# Side-chain swaps in a minibinder against a DUF192 domain-containing protein

The target was a DUF192 domain-containing protein from Negativicutes, or possibly one domain of it: MRKIYLSLQDSAADNLLEISVADTFLSRLKGLLGTAELAENQGLLLCNCNSVHMIGMRYALDIVYLDKNGVILKIIENLKPWQTSYCWSAKDTLEVKSGTIQRLHWKVGDQLRQNK

The starting design was a 92-residue minibinder: NHMVKDEKKALELLKELKAKIHEKLGSKKLENMVQAIMNKLEKTDFSDKKGKEFLEFVKIIYDNVDIVELTKKQAKKLLIRIAIMLVGLANQ

Predicted complex (target, then binder):
Amino acid sequence: MRKIYLSLQDSAADNLLEISVADTFLSRLKGLLGTAELAENQGLLLCNCNSVHMIGMRYALDIVYLDKNGVILKIIENLKPWQTSYCWSAKDTLEVKSGTIQRLHWKVGDQLRQNK
Amino acid sequence: NHMVKDEKKALELLKELKAKIHEKLGSKKLENMVQAIMNKLEKTDFSDKKGKEFLEFVKIIYDNVDIVELTKKQAKKLLIRIAIMLVGLANQ
């Protein structure tokens, strides 16, 4: 699974997240099921995805819904196992370790960018 | 239909799942859902790659989800996800 690096646009802080990309039907359906809990700076980007189903998960996640430009549309902090969420207008969905949104102070309207 | 090796293994795991649902949850509706998944799998001609991917998915669920601790509602959601994976692989 390929990886990208994301940070908040216009941020002076170097809080890069290492994000695995799920851009196939299969990788989106598997998600993080059966994986160890994410490290503090890790996440999963579900491409072309506007919903999360925590079916069979053993840990909570922070969920970030993004538009096509990487702008944050909706945040769900600490989505627990067996819970669901959606954002009908989202282009992509980002899953990160629970507590990441609070630590990085991300807000609706903020823009994420891919770093190389 | 000729089932590849990994499809046959996935079918065996689904038979075990059905038996656990019978014994621990006692739900005929859920057992019928597993049987429907098994019937669809038997009618599906997977390549070796698709058969392996389906088996891997069923194994992940079987190894990481304790069926005896699920509610019937949670078990239903899990079975729907297995069915979605089966249909999704069959249509690729």

The site on the target included a helical stretch bearing Phe25, Leu26, Leu29 and Lys30, a strand residue, His53, and the loop residues Leu33, Gly34, Ile55, Gly56, Arg58 and Trp82. The binder met this largely hydrophobic surface with its third and fourth helices and the loop between them.

All structures and binding effects described here came from computation, not experiment. Each variant was built on and compared with the baseline, meaning the best design up to that point.

## Gln74Val/Arg81His

Both swaps lay in the binder's fourth helix. Gln74 rested against target Trp82, while Arg81 touched target Leu29 and Ile55 and hydrogen-bonded to the Leu29 backbone.

The pair was predicted to diminish binding and was dropped. No reliable bound structure emerged. Histidine may have been too short to preserve arginine's contacts, but its effect could not be separated from valine's.

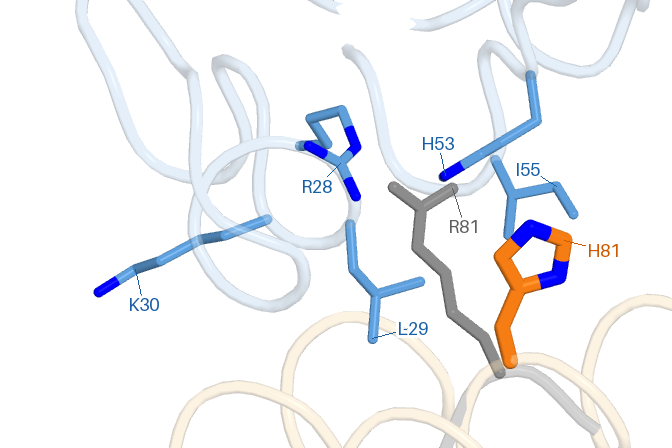
Arg81His is shown with the old side chain in gray, the new one in orange, and target Arg28, Leu29, Lys30, His53 and Ile55 in blue. Only one of the repeated predictions is pictured each time, with dashes for its possible hydrogen bonds; only those that persist from model to model count as bonds in the text.

## Gln74Phe

Here the binder's Gln74, beside target Trp82, was changed alone to phenylalanine. This was predicted to destabilize the complex, so the starting design stayed. The variant's placement was uncertain. Aromatic rings can stack well, but this position may have lacked the room or angle for it.

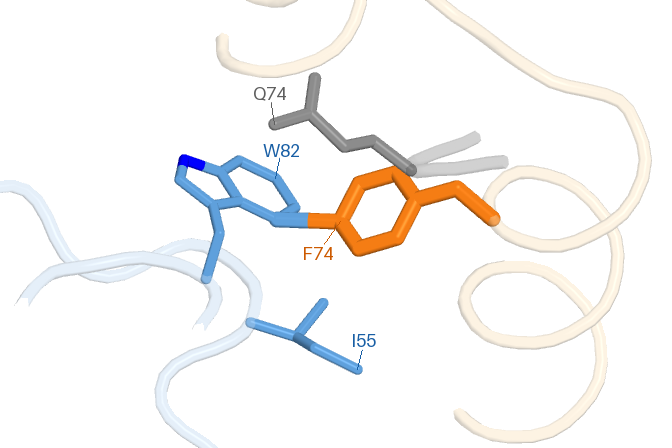
Gln74Phe appears with target Ile55 and Trp82.

## Phe57Asn

Asparagine replaced Phe57, which lay against target Lys30 from the binder's third helix. The swap was predicted to diminish binding sharply and was discarded. Although the new contacts could not be established, a small polar amide would plausibly cover lysine's hydrocarbon stem less well than a ring.

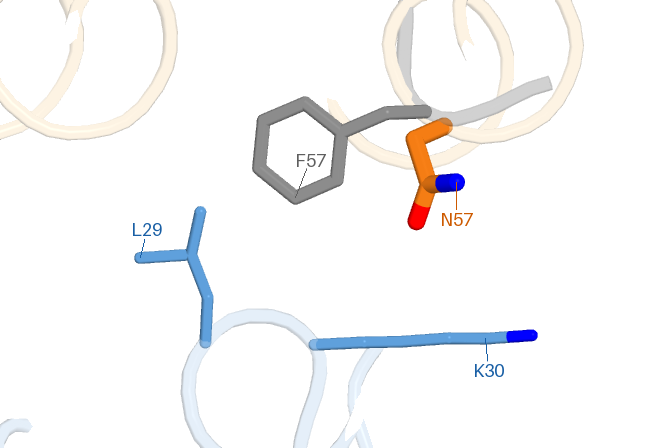
Phe57Asn is drawn beside target Leu29 and Lys30.

## Arg81Leu

The binder's Arg81, which touched target Ile55 and Leu29 and hydrogen-bonded to the latter's backbone, became leucine. The change was predicted to boost binding, and this variant became the baseline.

Leu81 kept contact with Leu29 and Ile55 and added target His53. The hydrogen bond disappeared, as did a salt bridge from binder Glu56 to target Lys30. Burying a charge costs favorable interactions with water, so leucine probably suited this greasy patch well enough to outweigh those losses.

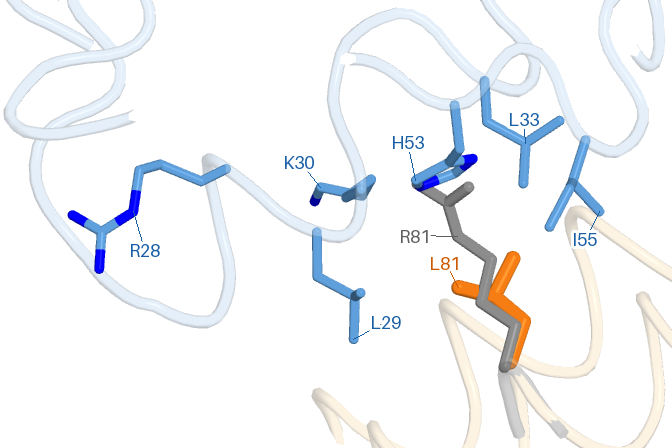
Arg81Leu is shown among target Arg28, Leu29, Lys30, Leu33, His53 and Ile55.

## Leu70Trp

In the binder's connecting loop, Leu70 leaned on target Trp82. Replacing it with tryptophan was predicted to leave binding about the same, and leucine was retained. Trp70 made no consistent target contact, suggesting that its extra surface went unused.

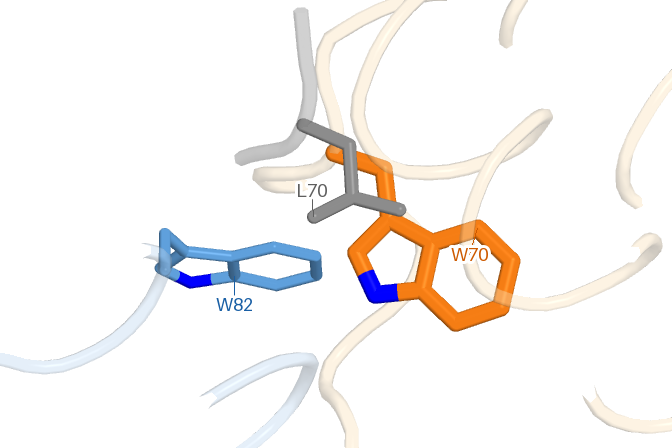
Leu70Trp appears with target Trp82.

## Glu53Val

Glu53, in the binder's third helix, only grazed target Leu26 in the baseline. Valine there was predicted to destabilize the complex severely and was rejected. No dependable structure resulted, and so faint an original contact did not explain the loss. Valine's low preference for helices may have contributed.

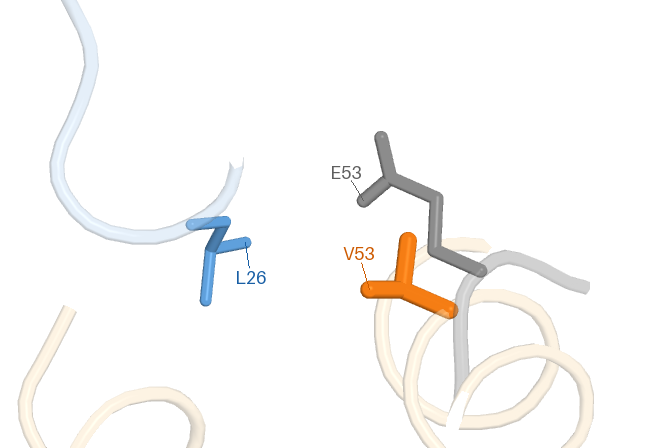
Glu53Val is drawn with target Leu26.

## Phe57Glu/Ile60Trp

This variant altered the binder's third helix at Phe57, which touched target Lys30, and Ile60, which touched Lys30 and Leu33. Together the swaps were predicted to diminish binding greatly, and neither was kept.

The binder could not be placed with confidence. A charge replacing a ring, crowding by tryptophan, or both could have been responsible.

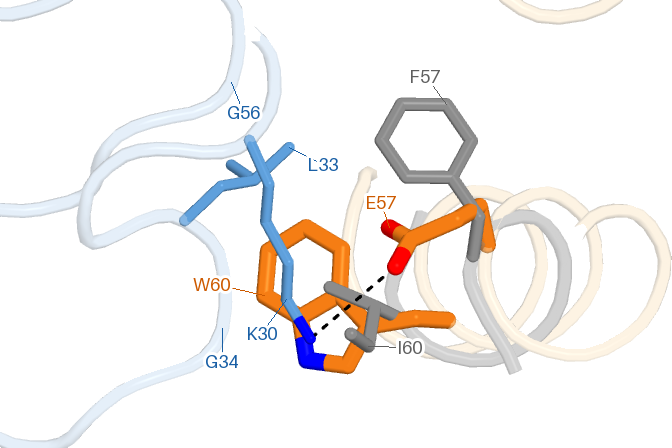
Phe57Glu/Ile60Trp is shown with target Lys30, Leu33, Gly34 and Gly56.

## Leu70Met

Methionine took the place of binder Leu70, next to target Trp82. Predicted binding hardly changed, and the baseline stood. Met70 only brushed Trp82, which suggested that close packing from this loop position was not essential.

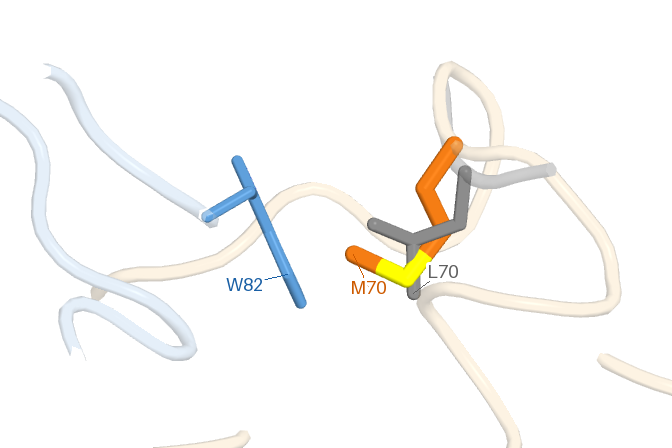
Leu70Met appears beside target Trp82.

## Asn64Ile

Asn64, in the binder's third helix, touched target Gly34 and made a backbone hydrogen bond with target Arg58. Swapping it for isoleucine was predicted to stabilize the complex, so Asn64Ile joined Arg81Leu in the baseline.

Ile64 settled against target Leu33 and Gly56. Elsewhere, binder Phe57 reached Leu33 and binder Val68 reached Arg58, while binder Leu81 lost target Leu29. A nonpolar side chain likely fitted well beside the leucine and the backbone that glycine leaves exposed.

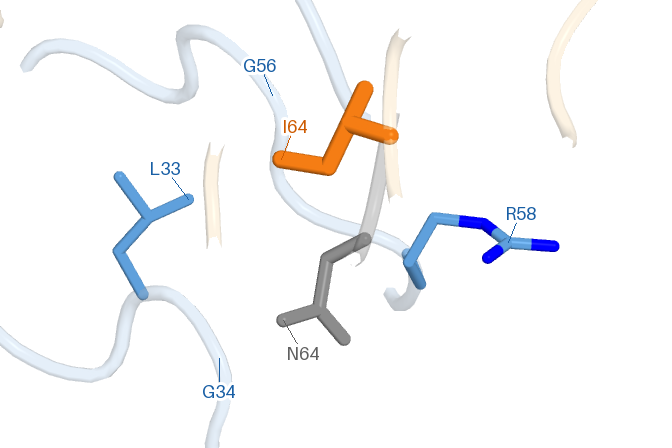
Asn64Ile is drawn among target Leu33, Gly34, Gly56 and Arg58.

## Met85Asp

Aspartate replaced Met85, which contacted target Leu26 from the binder's fourth helix. This was predicted to diminish binding drastically and went no further. The resulting arrangement was unreliable, but a carboxylate facing the target's hydrophobic helix would probably lose water without gaining a polar partner.

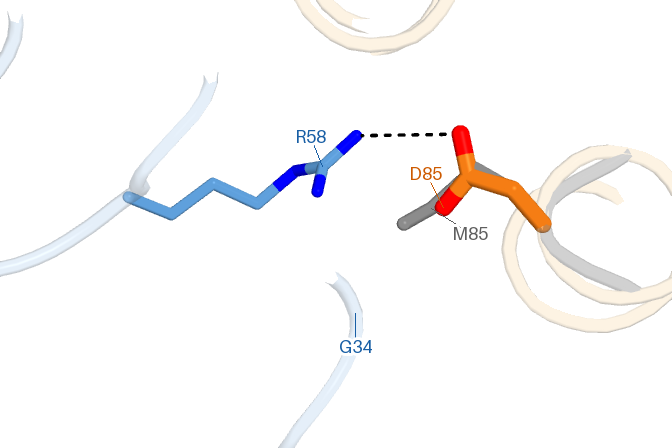
Met85Asp is shown with target Gly34 and Arg58, with the old binder superimposed on the new pose.

## Phe57Tyr

The binder's Phe57 now lay against target Lys30 and Leu33, and tyrosine added a hydroxyl to its ring. That addition was predicted to destabilize the complex greatly, so phenylalanine stayed. With no trustworthy structure, one possible reading was that the ring's tip had neither space nor a hydrogen-bond partner for a hydroxyl.

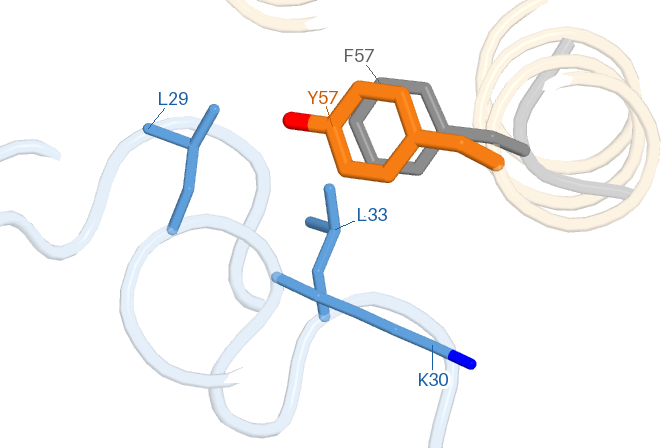
Phe57Tyr appears with target Leu29, Lys30 and Leu33.

## Phe57Tyr/Leu81Glu

Tyrosine again replaced binder Phe57, beside target Lys30 and Leu33, while glutamate replaced binder Leu81, beside target His53 and Ile55. The combination was predicted to diminish binding steeply and was set aside.

Its contacts remained uncertain. Since tyrosine alone had brought a large predicted loss, this variant revealed little about glutamate.

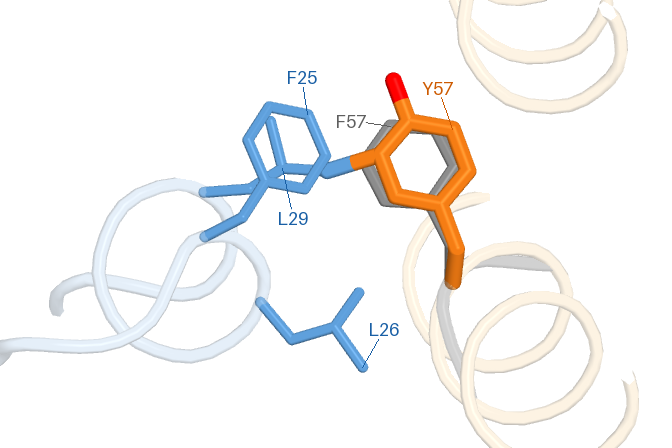
Phe57Tyr is drawn with target Phe25, Leu26 and Leu29, with the old binder overlaid on the new pose.

## Phe57Ile/Ile84Tyr

These swaps changed binder Phe57, against target Lys30 and Leu33, and the fourth helix's Ile84, against target Phe25 and Leu29. They were predicted to destabilize the complex severely, leaving the baseline in place.

Ile57 held Lys30 but lost Leu33, and Tyr84 only skimmed Phe25 and Leu29. Binder Leu81 traded target His53 and Ile55 for Leu29, and binder Glu56 regained its salt bridge to Lys30. Poorer hydrophobic packing seemed the likely cause, though neither swap could be singled out.

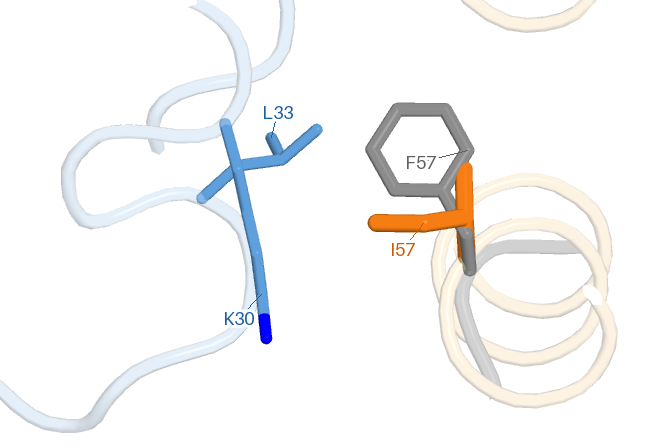
Phe57Ile is shown beside target Lys30 and Leu33.

## Ile61Val/Leu70Ser

Ile61 in the binder's third helix lightly touched target Leu33, and binder Leu70 rested on target Trp82. Shortening them to valine and serine was predicted to diminish binding greatly, and both swaps were dropped.

No convincing bound arrangement was found. Position 70 had tolerated large nonpolar residues, so serine may have been too small or polar, but valine could also have loosened the binder's own core.

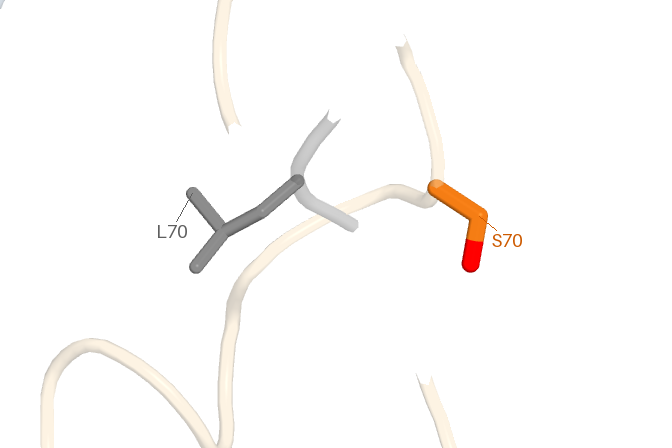
Leu70Ser is shown with the old binder superimposed on the new pose and no target residue near enough to draw.

## Lys77Arg/Leu89Tyr

Along the binder's fourth helix, Lys77 contacted target Ile55 and Leu89 contacted target Leu26. Arginine and tyrosine at these positions were predicted to destabilize the complex sharply and were not adopted. The geometry was unresolved. Both replacements have bulkier ends, and either might have fitted poorly against its aliphatic neighbor.

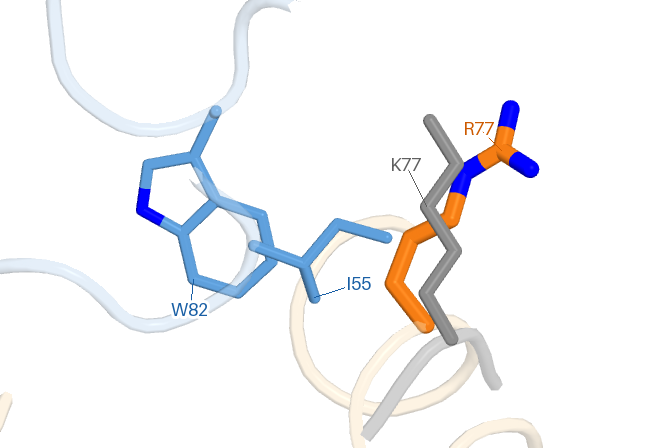
Lys77Arg appears with target Ile55 and Trp82.

## Phe57Glu

Glutamate was now tried alone in place of binder Phe57, the neighbor of target Lys30 and Leu33. It was predicted to diminish binding heavily and was rejected. No reliable structure showed whether it paired with Lys30. As with asparagine, losing the nonpolar ring probably cost more than any polar interaction could repay.

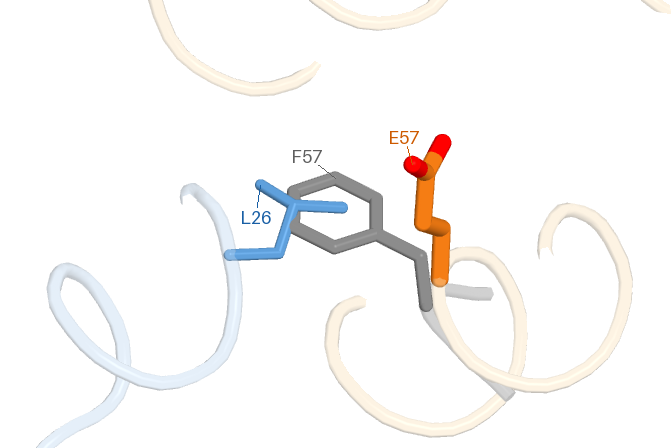
Phe57Glu is drawn with target Leu26, with the old binder overlaid on the new pose.

## Gly88Tyr

Gly88, in the binder's fourth helix, made only glancing contact with target Leu26. With tyrosine there, the complex was predicted to be about as stable as before, and glycine was kept.

Tyr88 lay against target Phe25 and Leu26. Target Lys30 gained a salt bridge with binder Glu53 and contact with binder Met85, while binder Val68 lost target Arg58. The added contacts brought no clear benefit, perhaps because accommodating the ring carried its own cost.

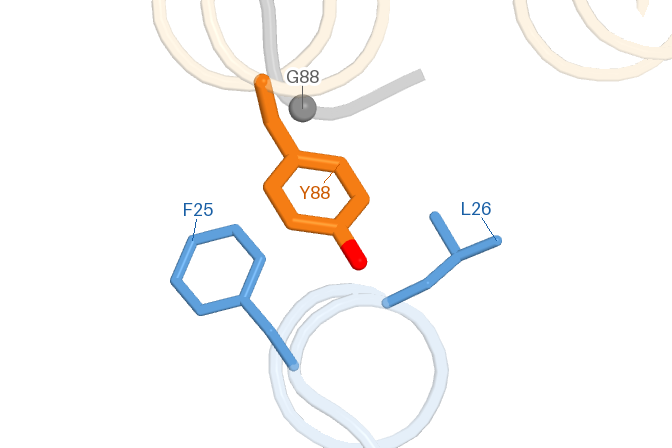
Gly88Tyr is shown beside target Phe25 and Leu26.

## Glu42Ile/Met85Ala

Isoleucine replaced Glu42, which sat in the binder's second helix without lasting target contact, and alanine replaced binder Met85, which touched target Leu26. The pair was predicted to boost binding greatly and became the baseline.

Ile42 also made no lasting contact, while Ala85 lightly touched target Phe25, Leu26 and Leu29. Binder Glu53 now rested on Leu26, and binder Phe57 gained Leu26 and Leu29 while losing target Leu33. Small, uncharged and helix-friendly, alanine may have let the helices settle closer. However, Ile42 could have acted through the binder's fold, and neither swap was tried alone.

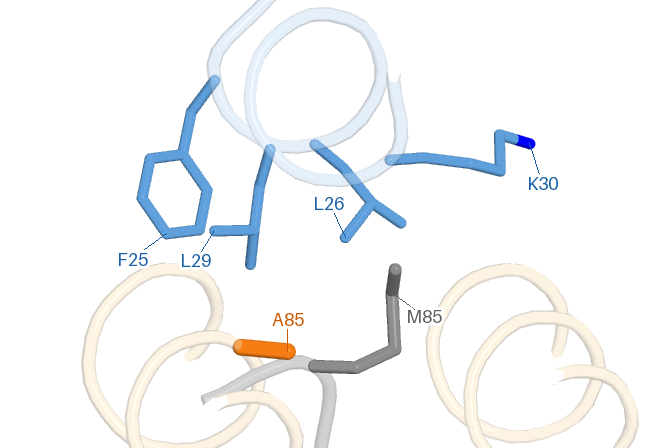
Met85Ala appears with target Phe25, Leu26, Leu29 and Lys30.

## The resulting design

The best design carried Glu42Ile/Asn64Ile/Arg81Leu/Met85Ala: NHMVKDEKKALELLKELKAKIHEKLGSKKLENMVQAIMNKLIKTDFSDKKGKEFLEFVKIIYDIVDIVELTKKQAKKLLILIAIALVGLANQ

It was predicted to bind far better than the starting design, and its interface was modelled with confidence.

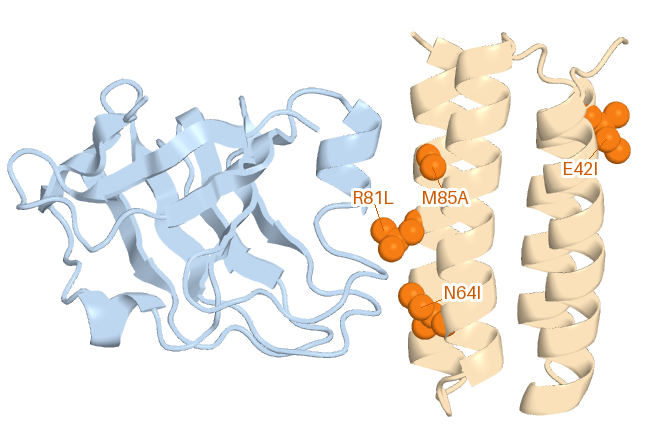
The whole final complex is shown with the target in pale blue, the binder in pale orange, and side chains that differ from the start as orange spheres.

## What this target wants from a binder

The predictions favored a closely fitted, mostly nonpolar face. On the binder's third helix, they favored phenylalanine at 57, against target Leu26, Leu29 and Lys30, and isoleucine at 64, against target Leu33 and Gly56. Binder Ile60 spanned target Lys30 and Leu33, and glutamate was strongly preferred to valine at 53.

On the fourth helix, leucine was favored over arginine at 81, facing target His53 and Ile55. Alanine was favored at 85, at least together with isoleucine at 42. Binder Ile84 and Leu89 covered the target's helix, while binder Gln74, Lys77 and Leu78 lay around target Ile55 and Trp82. Of these, only Gln74 was changed alone, and it outperformed phenylalanine. Nearby, loop position 70 accepted leucine, methionine or tryptophan about equally.

The predictions argued against asparagine, glutamate or even tyrosine at 57, and against aspartate at 85. They gave no reward for simply adding aromatic bulk, and at 64 and 81 they favored aliphatic packing even at the price of a hydrogen bond.